# Designing an antibody Fv against a Lactococcus transposase

The target is transposase OrfA, an IS3 family protein from Lactococcus: MTTKKYDLSFKKTLVELYQSGQSVKELSEDFGVASGTLYKWLDLYGKDTISGVSNDELRQLKRENAKLMEQNEILKKAIVIFTTK

The starting Fv: VH: EVQLVESGAEVKKPGASVKVSCKASGYTSPISRIHWVRQAPGQRLEWMGWIFEAHDHTKYSQKFQDRVTITRDTSASTAYMELSSLRSEDTAIYYCARAVYLGGGGRGRRGRDVLVYWGQGTLVTVSS VL: QSALTQPASVSGSPGQSITISCTGTSSDVVDINYVSWFQQHPGKAPKLMLYDVSKRPSGVSSRFSGSKSGNTASLTISGLQAEDEADYYCSSSAGSTPFVFGGGTKLTVL

Modelled complex:
Amino acid sequence: MTTKKYDLSFKKTLVELYQSGQSVKELSEDFGVASGTLYKWLDLYGKDTISGVSNDELRQLKRENAKLMEQNEILKKAIVIFTTK
Amino acid sequence: EVQLVESGAEVKKPGASVKVSCKASGYTSPISRIHWVRQAPGQRLEWMGWIFEAHDHTKYSQKFQDRVTITRDTSASTAYMELSSLRSEDTAIYYCARAVYLGGGGRGRRGRDVLVYWGQGTLVTVSS
Amino acid sequence: QSALTQPASVSGSPGQSITISCTGTSSDVVDINYVSWFQQHPGKAPKLMLYDVSKRPSGVSSRFSGSKSGNTASLTISGLQAEDEADYYCSSSAGSTPFVFGGGTKLTVL
Repeated sequence: MTTKKYDLSFKKTLVELYQSGQSVKELSEDFGVASGTLYKWLDLYGKDTISGVSNDELRQLKRENAKLMEQNEILKKAIVIFTTK
Repeated sequence: EVQLVESGAEVKKPGASVKVSCKASGYTSPISRIHWVRQAPGQRLEWMGWIFEAHDHTKYSQKFQDRVTITRDTSASTAYMELSSLRSEDTAIYYCARAVYLGGGGRGRRGRDVLVYWGQGTLVTVSS
Repeated sequence: QSALTQPASVSGSPGQSITISCTGTSSDVVDINYVSWFQQHPGKAPKLMLYDVSKRPSGVSSRFSGSKSGNTASLTISGLQAEDEADYYCSSSAGSTPFVFGGGTKLTVL
């Protein structure tokens, strides 16, 4: 009953959902995690400790990165075609 | 490939309990949930509850909350649904379903589960 | 006290279009924006045909389309085929709220 341990991948996934635009209130309701706990996870996992980039700026960068990674996968597949044999 | 395989059919007497298993294979996410849905003969689908695949957090239908227990064994990639104090009207096919969570992304949309992958169903017959 | 209401049956001939309605009650937990549709053949598990009213998962024919108006979602099947004969269920859910299913509609292809 009091064992509310969450693995790291779950915590990071919820932080990513927040960074994609969902509110703490929605995440608390959807996943049954107290709002205070979610704010602690945002502090721990939501900031780039090297750059100090804001959550809003990070959201923009992650969207752009995901787009670039998709484009890169297309190019990688094209390279495999050219490297037959 | 995502696959859900449920345990075999069961015949029970009134007052007994039944425990149905659902072994899930293939891709999972850290937020994946297994839902349980039943269907009595000729009747509608009826939601019973869910559990996270990776955590013991559950939610139950008000109708079943006093009699249903949903559990999991992560090492076996298996969820379980146990229904106690069985009655003849509990005769039904019991399905497990793995949800895909769609984020709201803000702007007034809500996050929600979509029941994409279904087990084959487990017939539980309750007869005297 | 059905939160989602569907007609008990509909019928159509091969090649026709048919529409199945799913109406939420105004007193309620139903959000029509998050309606899914399931097809169920006898003895088989439900299959997801539509989610979010009108979105098709990969592998579902474009003959299946969805719409909403007011508090009613609709499933339309065009170019009706014999294999479309099945039971069809709508459902609604948002976040972690309980799923609600309609009573189902039996589609007969004549």

Binder residues are marked HC (heavy chain) or LC (light chain) and numbered sequentially along each chain; unmarked residues belong to the target.

The site is largely helical. Tyr6, Phe10, Leu17 and Phe31 offer hydrophobic surface, Gln22 offers hydrogen bonding, and Glu26, Glu29 and Asp30 form an acidic patch. All structures and binding changes here are computed, not measured. Each step mutates the working design, the best so far.

## 1. Mutations across the heavy-chain loops

The mutations are HC Arg33 to Lys, HC Ala54 to Gly, HC Gly103 to Val and HC Gly106 to Lys. The arginine hydrogen-bonds to the Asp30 backbone; the others only graze the target.

In their presence, predicted binding appears essentially unaffected, and the working design stays. HC Val103 packs against Leu17, but the pose shifts and the backbone hydrogen bonds to Asp30 and Glu29 disappear. Gain and loss may cancel.

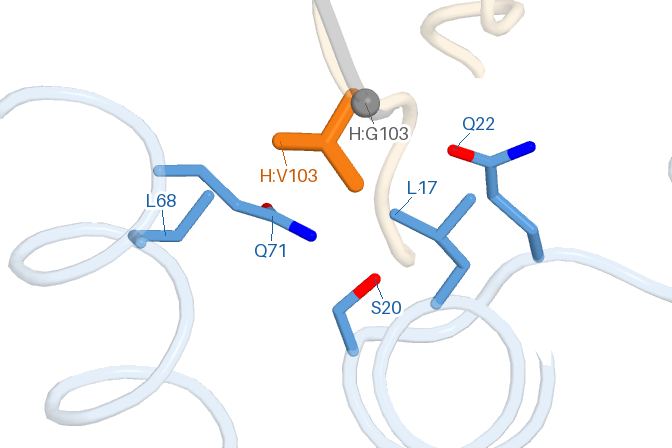
HC Gly103 to Val near Leu17 and Gln22, with the old residue gray and overlaid on the new pose, the new one orange and the target blue. In every panel, a dashed line is a polar contact in that particular model; some don't hold up in repeat predictions, and the text doesn't count them.

## 2. Exchanging ring side chains

This step changes HC Pro30 to Gln, HC Phe52 to Tyr, HC Tyr101 to Trp and LC Gly95 to Asn. The proline and phenylalanine both touch Phe10, while HC Tyr101 covers Leu17 and Phe31 and hydrogen-bonds to Gln22 and Asp30.

The computed verdict is strongly destabilizing for binding. No reliable pose emerges, so losing the tyrosine hydroxyl is only one possible cause.

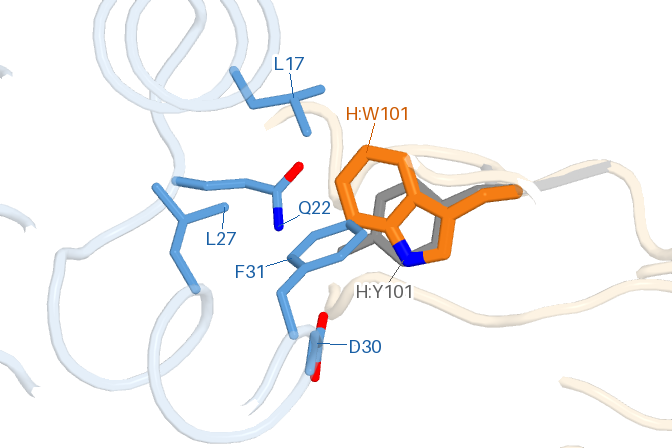
HC Tyr101 to Trp, overlaid on the earlier pose near Gln22 and Asp30.

## 3. The third loop of each chain

Here we have HC Gly103 to Met, HC Arg109 to Tyr, HC Arg110 to Thr and LC Gly95 to Ser. Only HC Arg110 makes substantial contact, resting against Glu26 and forming salt bridges with Glu29 and Asp30.

Per the model, this set probably lowers affinity greatly. The binder cannot be placed with confidence; removing positive charge beside the acidic patch may be responsible.

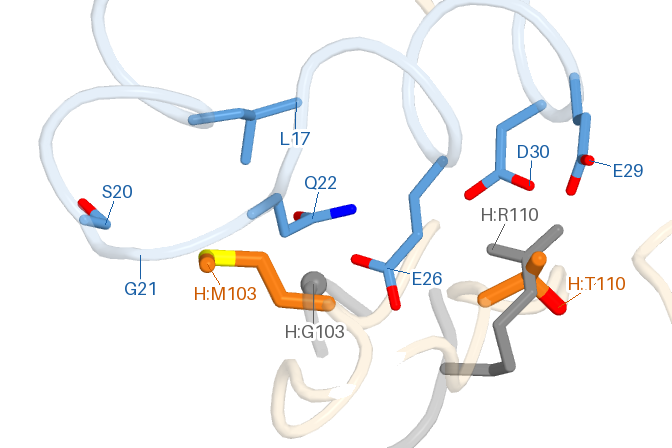
HC Arg110 to Thr and HC Gly103 to Met, overlaid on the earlier pose near Leu17, Glu29 and Asp30.

## 4. Around Gln22

HC Pro30 to Thr accompanies HC Tyr101 to Gln, HC Gly104 to Asn and HC Gly105 to Ala. Both the tyrosine and the HC Gly104 backbone hydrogen-bond to Gln22.

With these mutations, predicted binding appears greatly diminished, and the pose is uncertain. Glutamine lacks the aromatic face, and replacing glycines may restrict the loop's shape.

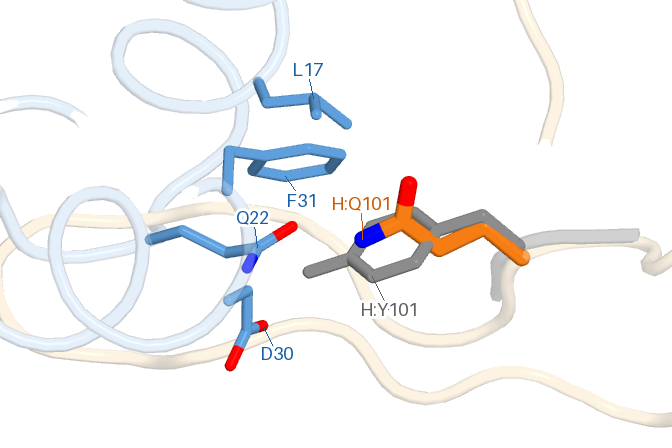
HC Tyr101 to Gln, overlaid on the earlier pose near Leu17 and Phe31.

## 5. Aromatic and charged contacts

The mutations are HC Phe52 to Leu, HC Tyr101 to Trp, HC Arg110 to Lys and LC Pro98 to Asn. Both aromatics touch Phe31, the arginine pairs with the acidic patch, and the proline has no lasting contact.

The predicted effect is strongly destabilizing, with no dependable pose. Keeping aromaticity and charge may not preserve the geometry that hydrogen bonds need.

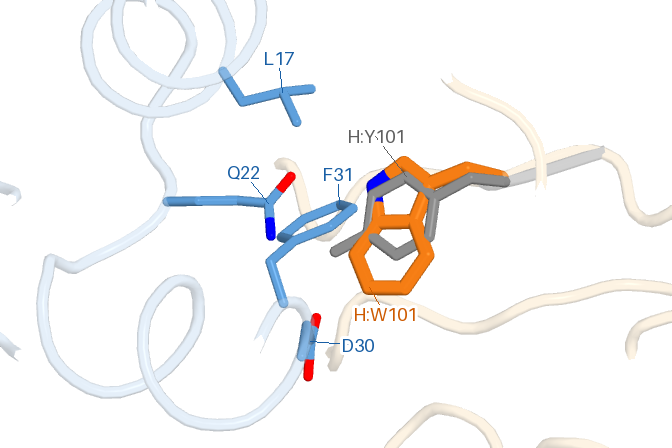
HC Tyr101 to Trp, overlaid on the earlier pose beside Gln22, Asp30 and Phe31.

## 6. Around Phe10

This step combines HC Pro30 to Ser, HC Phe52 to Trp, HC His55 to Ile and HC Gly104 to Leu. The first three original residues lie against Phe10, and the glycine hydrogen-bonds to Gln22.

The model suggests much lower affinity and settles on no clear pose. Added bulk could crowd the interface, but no mutation is isolated.

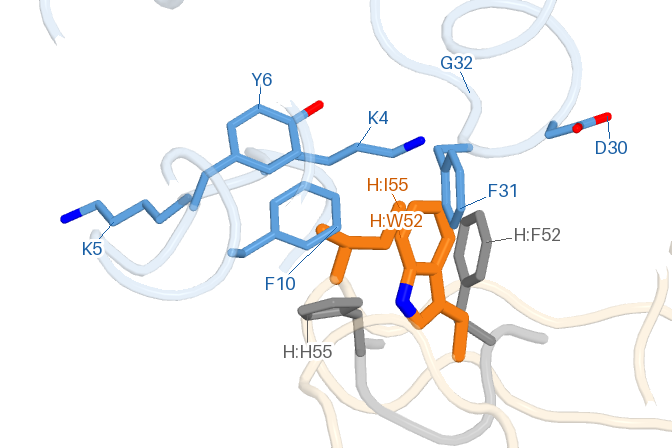
HC His55 to Ile and HC Phe52 to Trp near Tyr6, Phe10 and Phe31.

## 7. HC position 103

The only mutation is HC Gly103 to Pro. The glycine just brushes Gln22.

In its presence, predicted binding appears enhanced, and this variant becomes the working design. The proline packs against Leu17, probably burying hydrophobic surface while stiffening a glycine-rich loop. Valine reaches Leu17 in step 1 without a net gain, but other mutations accompany it there.

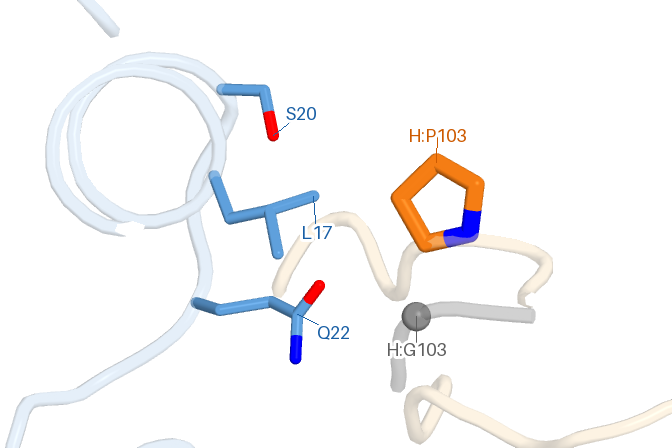
HC Gly103 to Pro beside Leu17, Ser20 and Gln22.

## 8. HC position 111

HC Gly111 to Arg replaces a residue that lightly touches Gln22 and Asp30.

The computed verdict is destabilizing, so glycine stays. The new arginine forms salt bridges with Glu26, Glu29 and Asp30, but the pose shifts. HC Arg110 loses its Glu26 packing and Glu29 bridge, and HC His57 loses a hydrogen bond to Lys4. The arginines probably compete for the same partners.

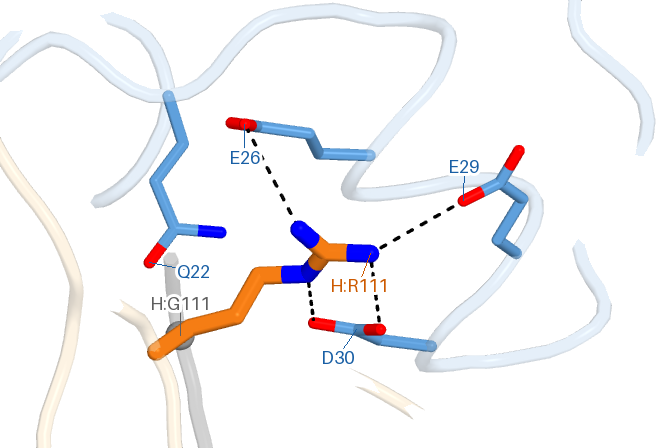
HC Gly111 to Arg beside Glu26, Glu29 and Asp30.

## 9. Charges near Asp30

The mutations are HC Tyr101 to Asp, HC Gly105 to Asp, HC Gly111 to Asn and LC Ser96 to Arg. The tyrosine and serine hydrogen-bond to Asp30; the glycines make only glancing contact.

Per the model, affinity probably falls sharply. No trustworthy pose results, though the acidic patch could plausibly repel the new aspartates.

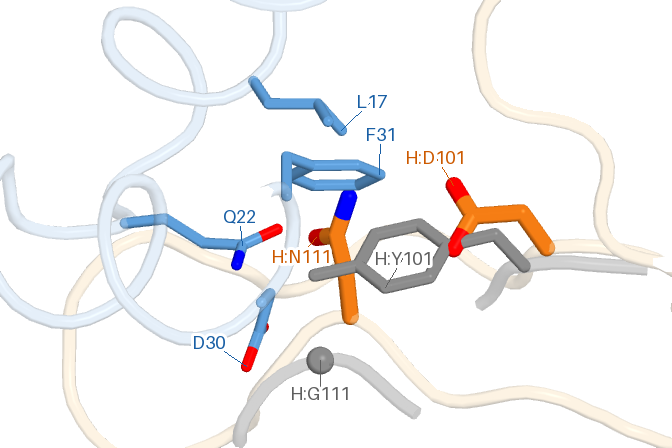
HC Tyr101 to Asp and HC Gly111 to Asn, overlaid on the earlier pose near Gln22 and Asp30.

## 10. Two prolines and CDR-H2

This step changes HC Pro30 to Thr, HC Ala54 to Ile, HC Thr58 to Ala and HC Pro103 to Gly. HC Pro30 touches Ser9 and Phe10, HC Pro103 touches Leu17, and the others lack stable contacts.

With this set, predicted binding appears greatly diminished. HC Thr30 keeps the packing and adds a hydrogen bond to Thr13, and HC Ile54 grazes Asp7. Reversing step 7 gives up its Leu17 packing, which likely contributes to the decline.

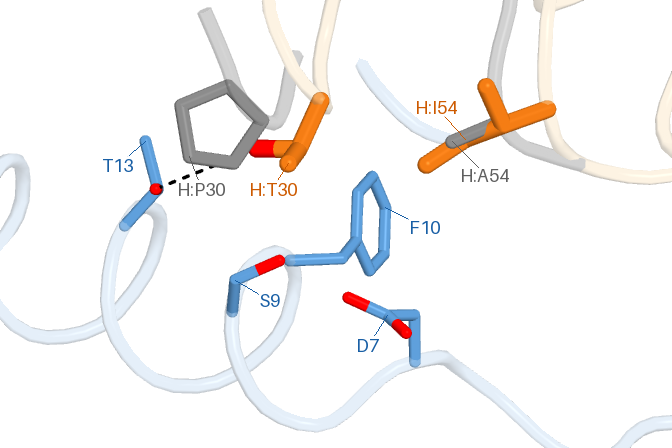
HC Pro30 to Thr and HC Ala54 to Ile near Asp7, Phe10 and Thr13.

## 11. Three arginines and a proline

HC Arg33 to Ile joins HC Pro103 to Gln, HC Arg109 to Gly and HC Arg110 to His. The arginines all border the acidic patch, and the proline meets Leu17.

The modelled result is strongly destabilizing, leaving the pose unresolved. As in step 3, lost charge complementarity is a reasonable suspect.

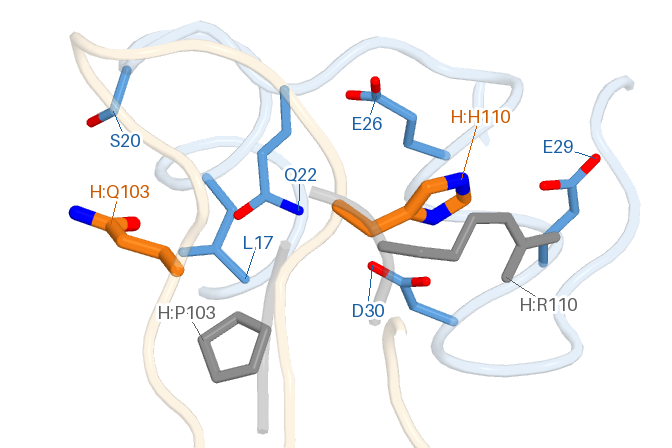
HC Arg110 to His and HC Pro103 to Gln near Leu17, Glu29 and Asp30.

## 12. HC position 54

HC Ala54 to Lys alters a residue with no persistent target contact.

According to the model, this mutation alone probably lowers affinity greatly. There is no reliable pose, so contacts cannot explain why. Limited room would fit the glycine and isoleucine variants of steps 1 and 10.

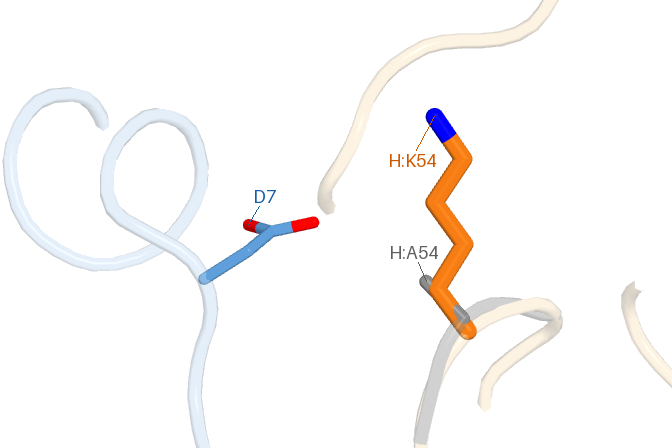
HC Ala54 to Lys, overlaid on the earlier pose near Asp7.

## 13. HC position 31

HC Ile31 to Thr replaces a side chain nestled against Phe10, Thr13 and Phe31.

In its presence, predicted binding appears about the same, and the working design keeps isoleucine. Threonine retains only the Phe31 packing, and HC His57 loses its hydrogen bond to Lys4. The lost contacts may contribute little.

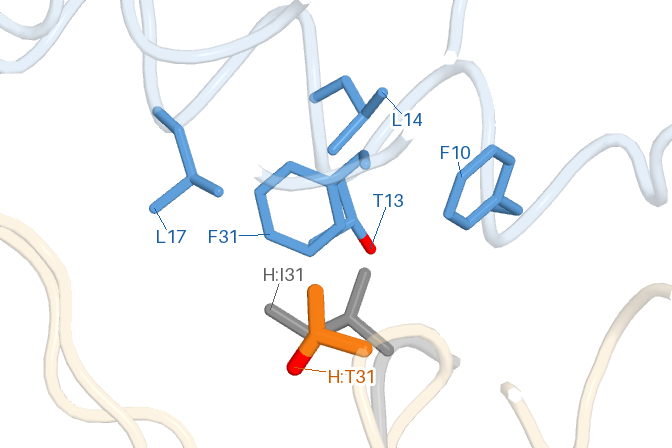
HC Ile31 to Thr beside Phe10, Thr13 and Phe31.

## 14. Around Gln22 and Asp30

The mutations are HC Trp50 to Tyr, HC Tyr101 to Ile, HC Gly104 to Phe and HC Gly105 to Gln. HC Tyr101 and HC Gly104 hydrogen-bond to Gln22, while the others skim the target.

The computed verdict is strongly destabilizing, with no credible pose. Isoleucine cannot supply the tyrosine's hydrogen bonds, and bulk at the glycines may distort the loop.

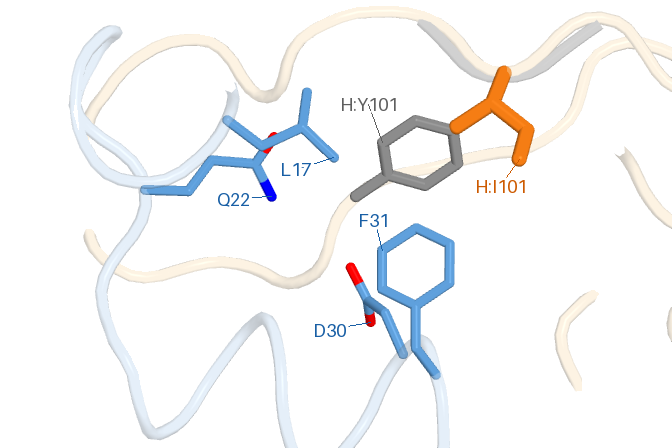
HC Tyr101 to Ile, overlaid on the earlier pose near Gln22 and Asp30.

## 15. CDR-H2 and CDR-L1

This step changes HC Phe52 to Leu, HC His55 to Asn, HC His57 to Leu and LC Val29 to Gly. HC Phe52 touches Phe10 and Phe31, HC His55 touches Tyr6 and Phe10, and HC His57 touches Lys4 and Gly32. The valine has no stable contact.

Per the model, the set probably boosts affinity, and it enters the working design. The pose shifts: both leucines meet Phe31, HC Asn55 hydrogen-bonds to Tyr6 and the Phe31 backbone, and HC Ala54 now rests on Phe10. Replacing the rings may let the loop seat more closely, though no single mutation can take the credit.

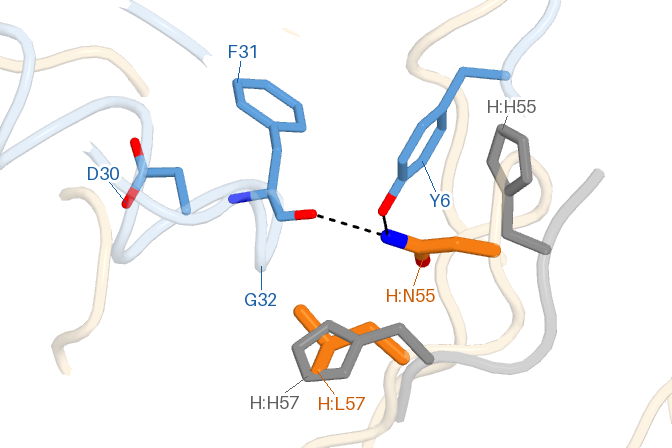
HC His55 to Asn and HC His57 to Leu near Tyr6 and Phe31, with the old binder overlaid on the new pose.

## What this target wants

The best design overall: VH: EVQLVESGAEVKKPGASVKVSCKASGYTSPISRIHWVRQAPGQRLEWMGWILEANDLTKYSQKFQDRVTITRDTSASTAYMELSSLRSEDTAIYYCARAVYLPGGGRGRRGRDVLVYWGQGTLVTVSS VL: QSALTQPASVSGSPGQSITISCTGTSSDGVDINYVSWFQQHPGKAPKLMLYDVSKRPSGVSSRFSGSKSGNTASLTISGLQAEDEADYYCSSSAGSTPFVFGGGTKLTVL

It carries HC Gly103 to Pro and the four mutations of step 15. Its predicted binding is far better than the starting design's, with moderate confidence in the interface.

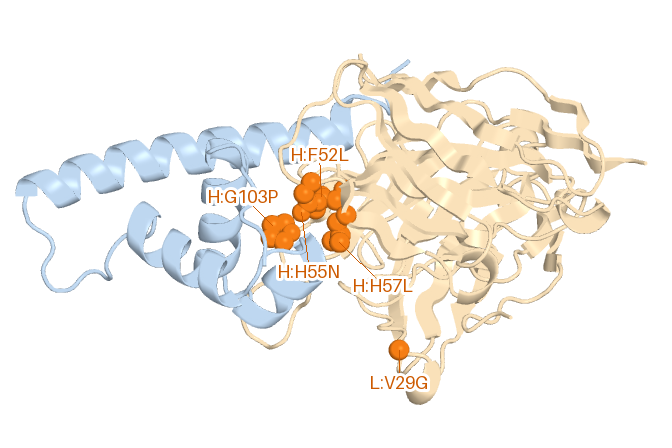
The whole complex, with the target pale blue, the binder pale orange and the mutated side chains as orange spheres.

The predictions favor compact hydrophobic side chains on the hydrophobic surface: HC Pro103 on Leu17, HC Pro30 and HC Ala54 on Phe10, and HC Leu52 and HC Leu57 on Phe31. HC position 31 accepts isoleucine or threonine.

They also favor well-placed polar groups: HC Asn55 at Tyr6, HC Tyr101 between Gln22 and Asp30, and HC Arg110 at the acidic patch, supported by backbone-mediated bonds involving HC Arg33, HC Gly104 and LC Ser96. Every variant replacing HC Pro30, HC Tyr101, HC Gly104 or HC Arg110 fares far worse, although always alongside other mutations.

The predictions argue against lysine, and perhaps bulk generally, at HC position 54, and against a competing arginine at HC position 111. Less certainly, they disfavor removing positive charge or adding negative charge beside the acidic patch.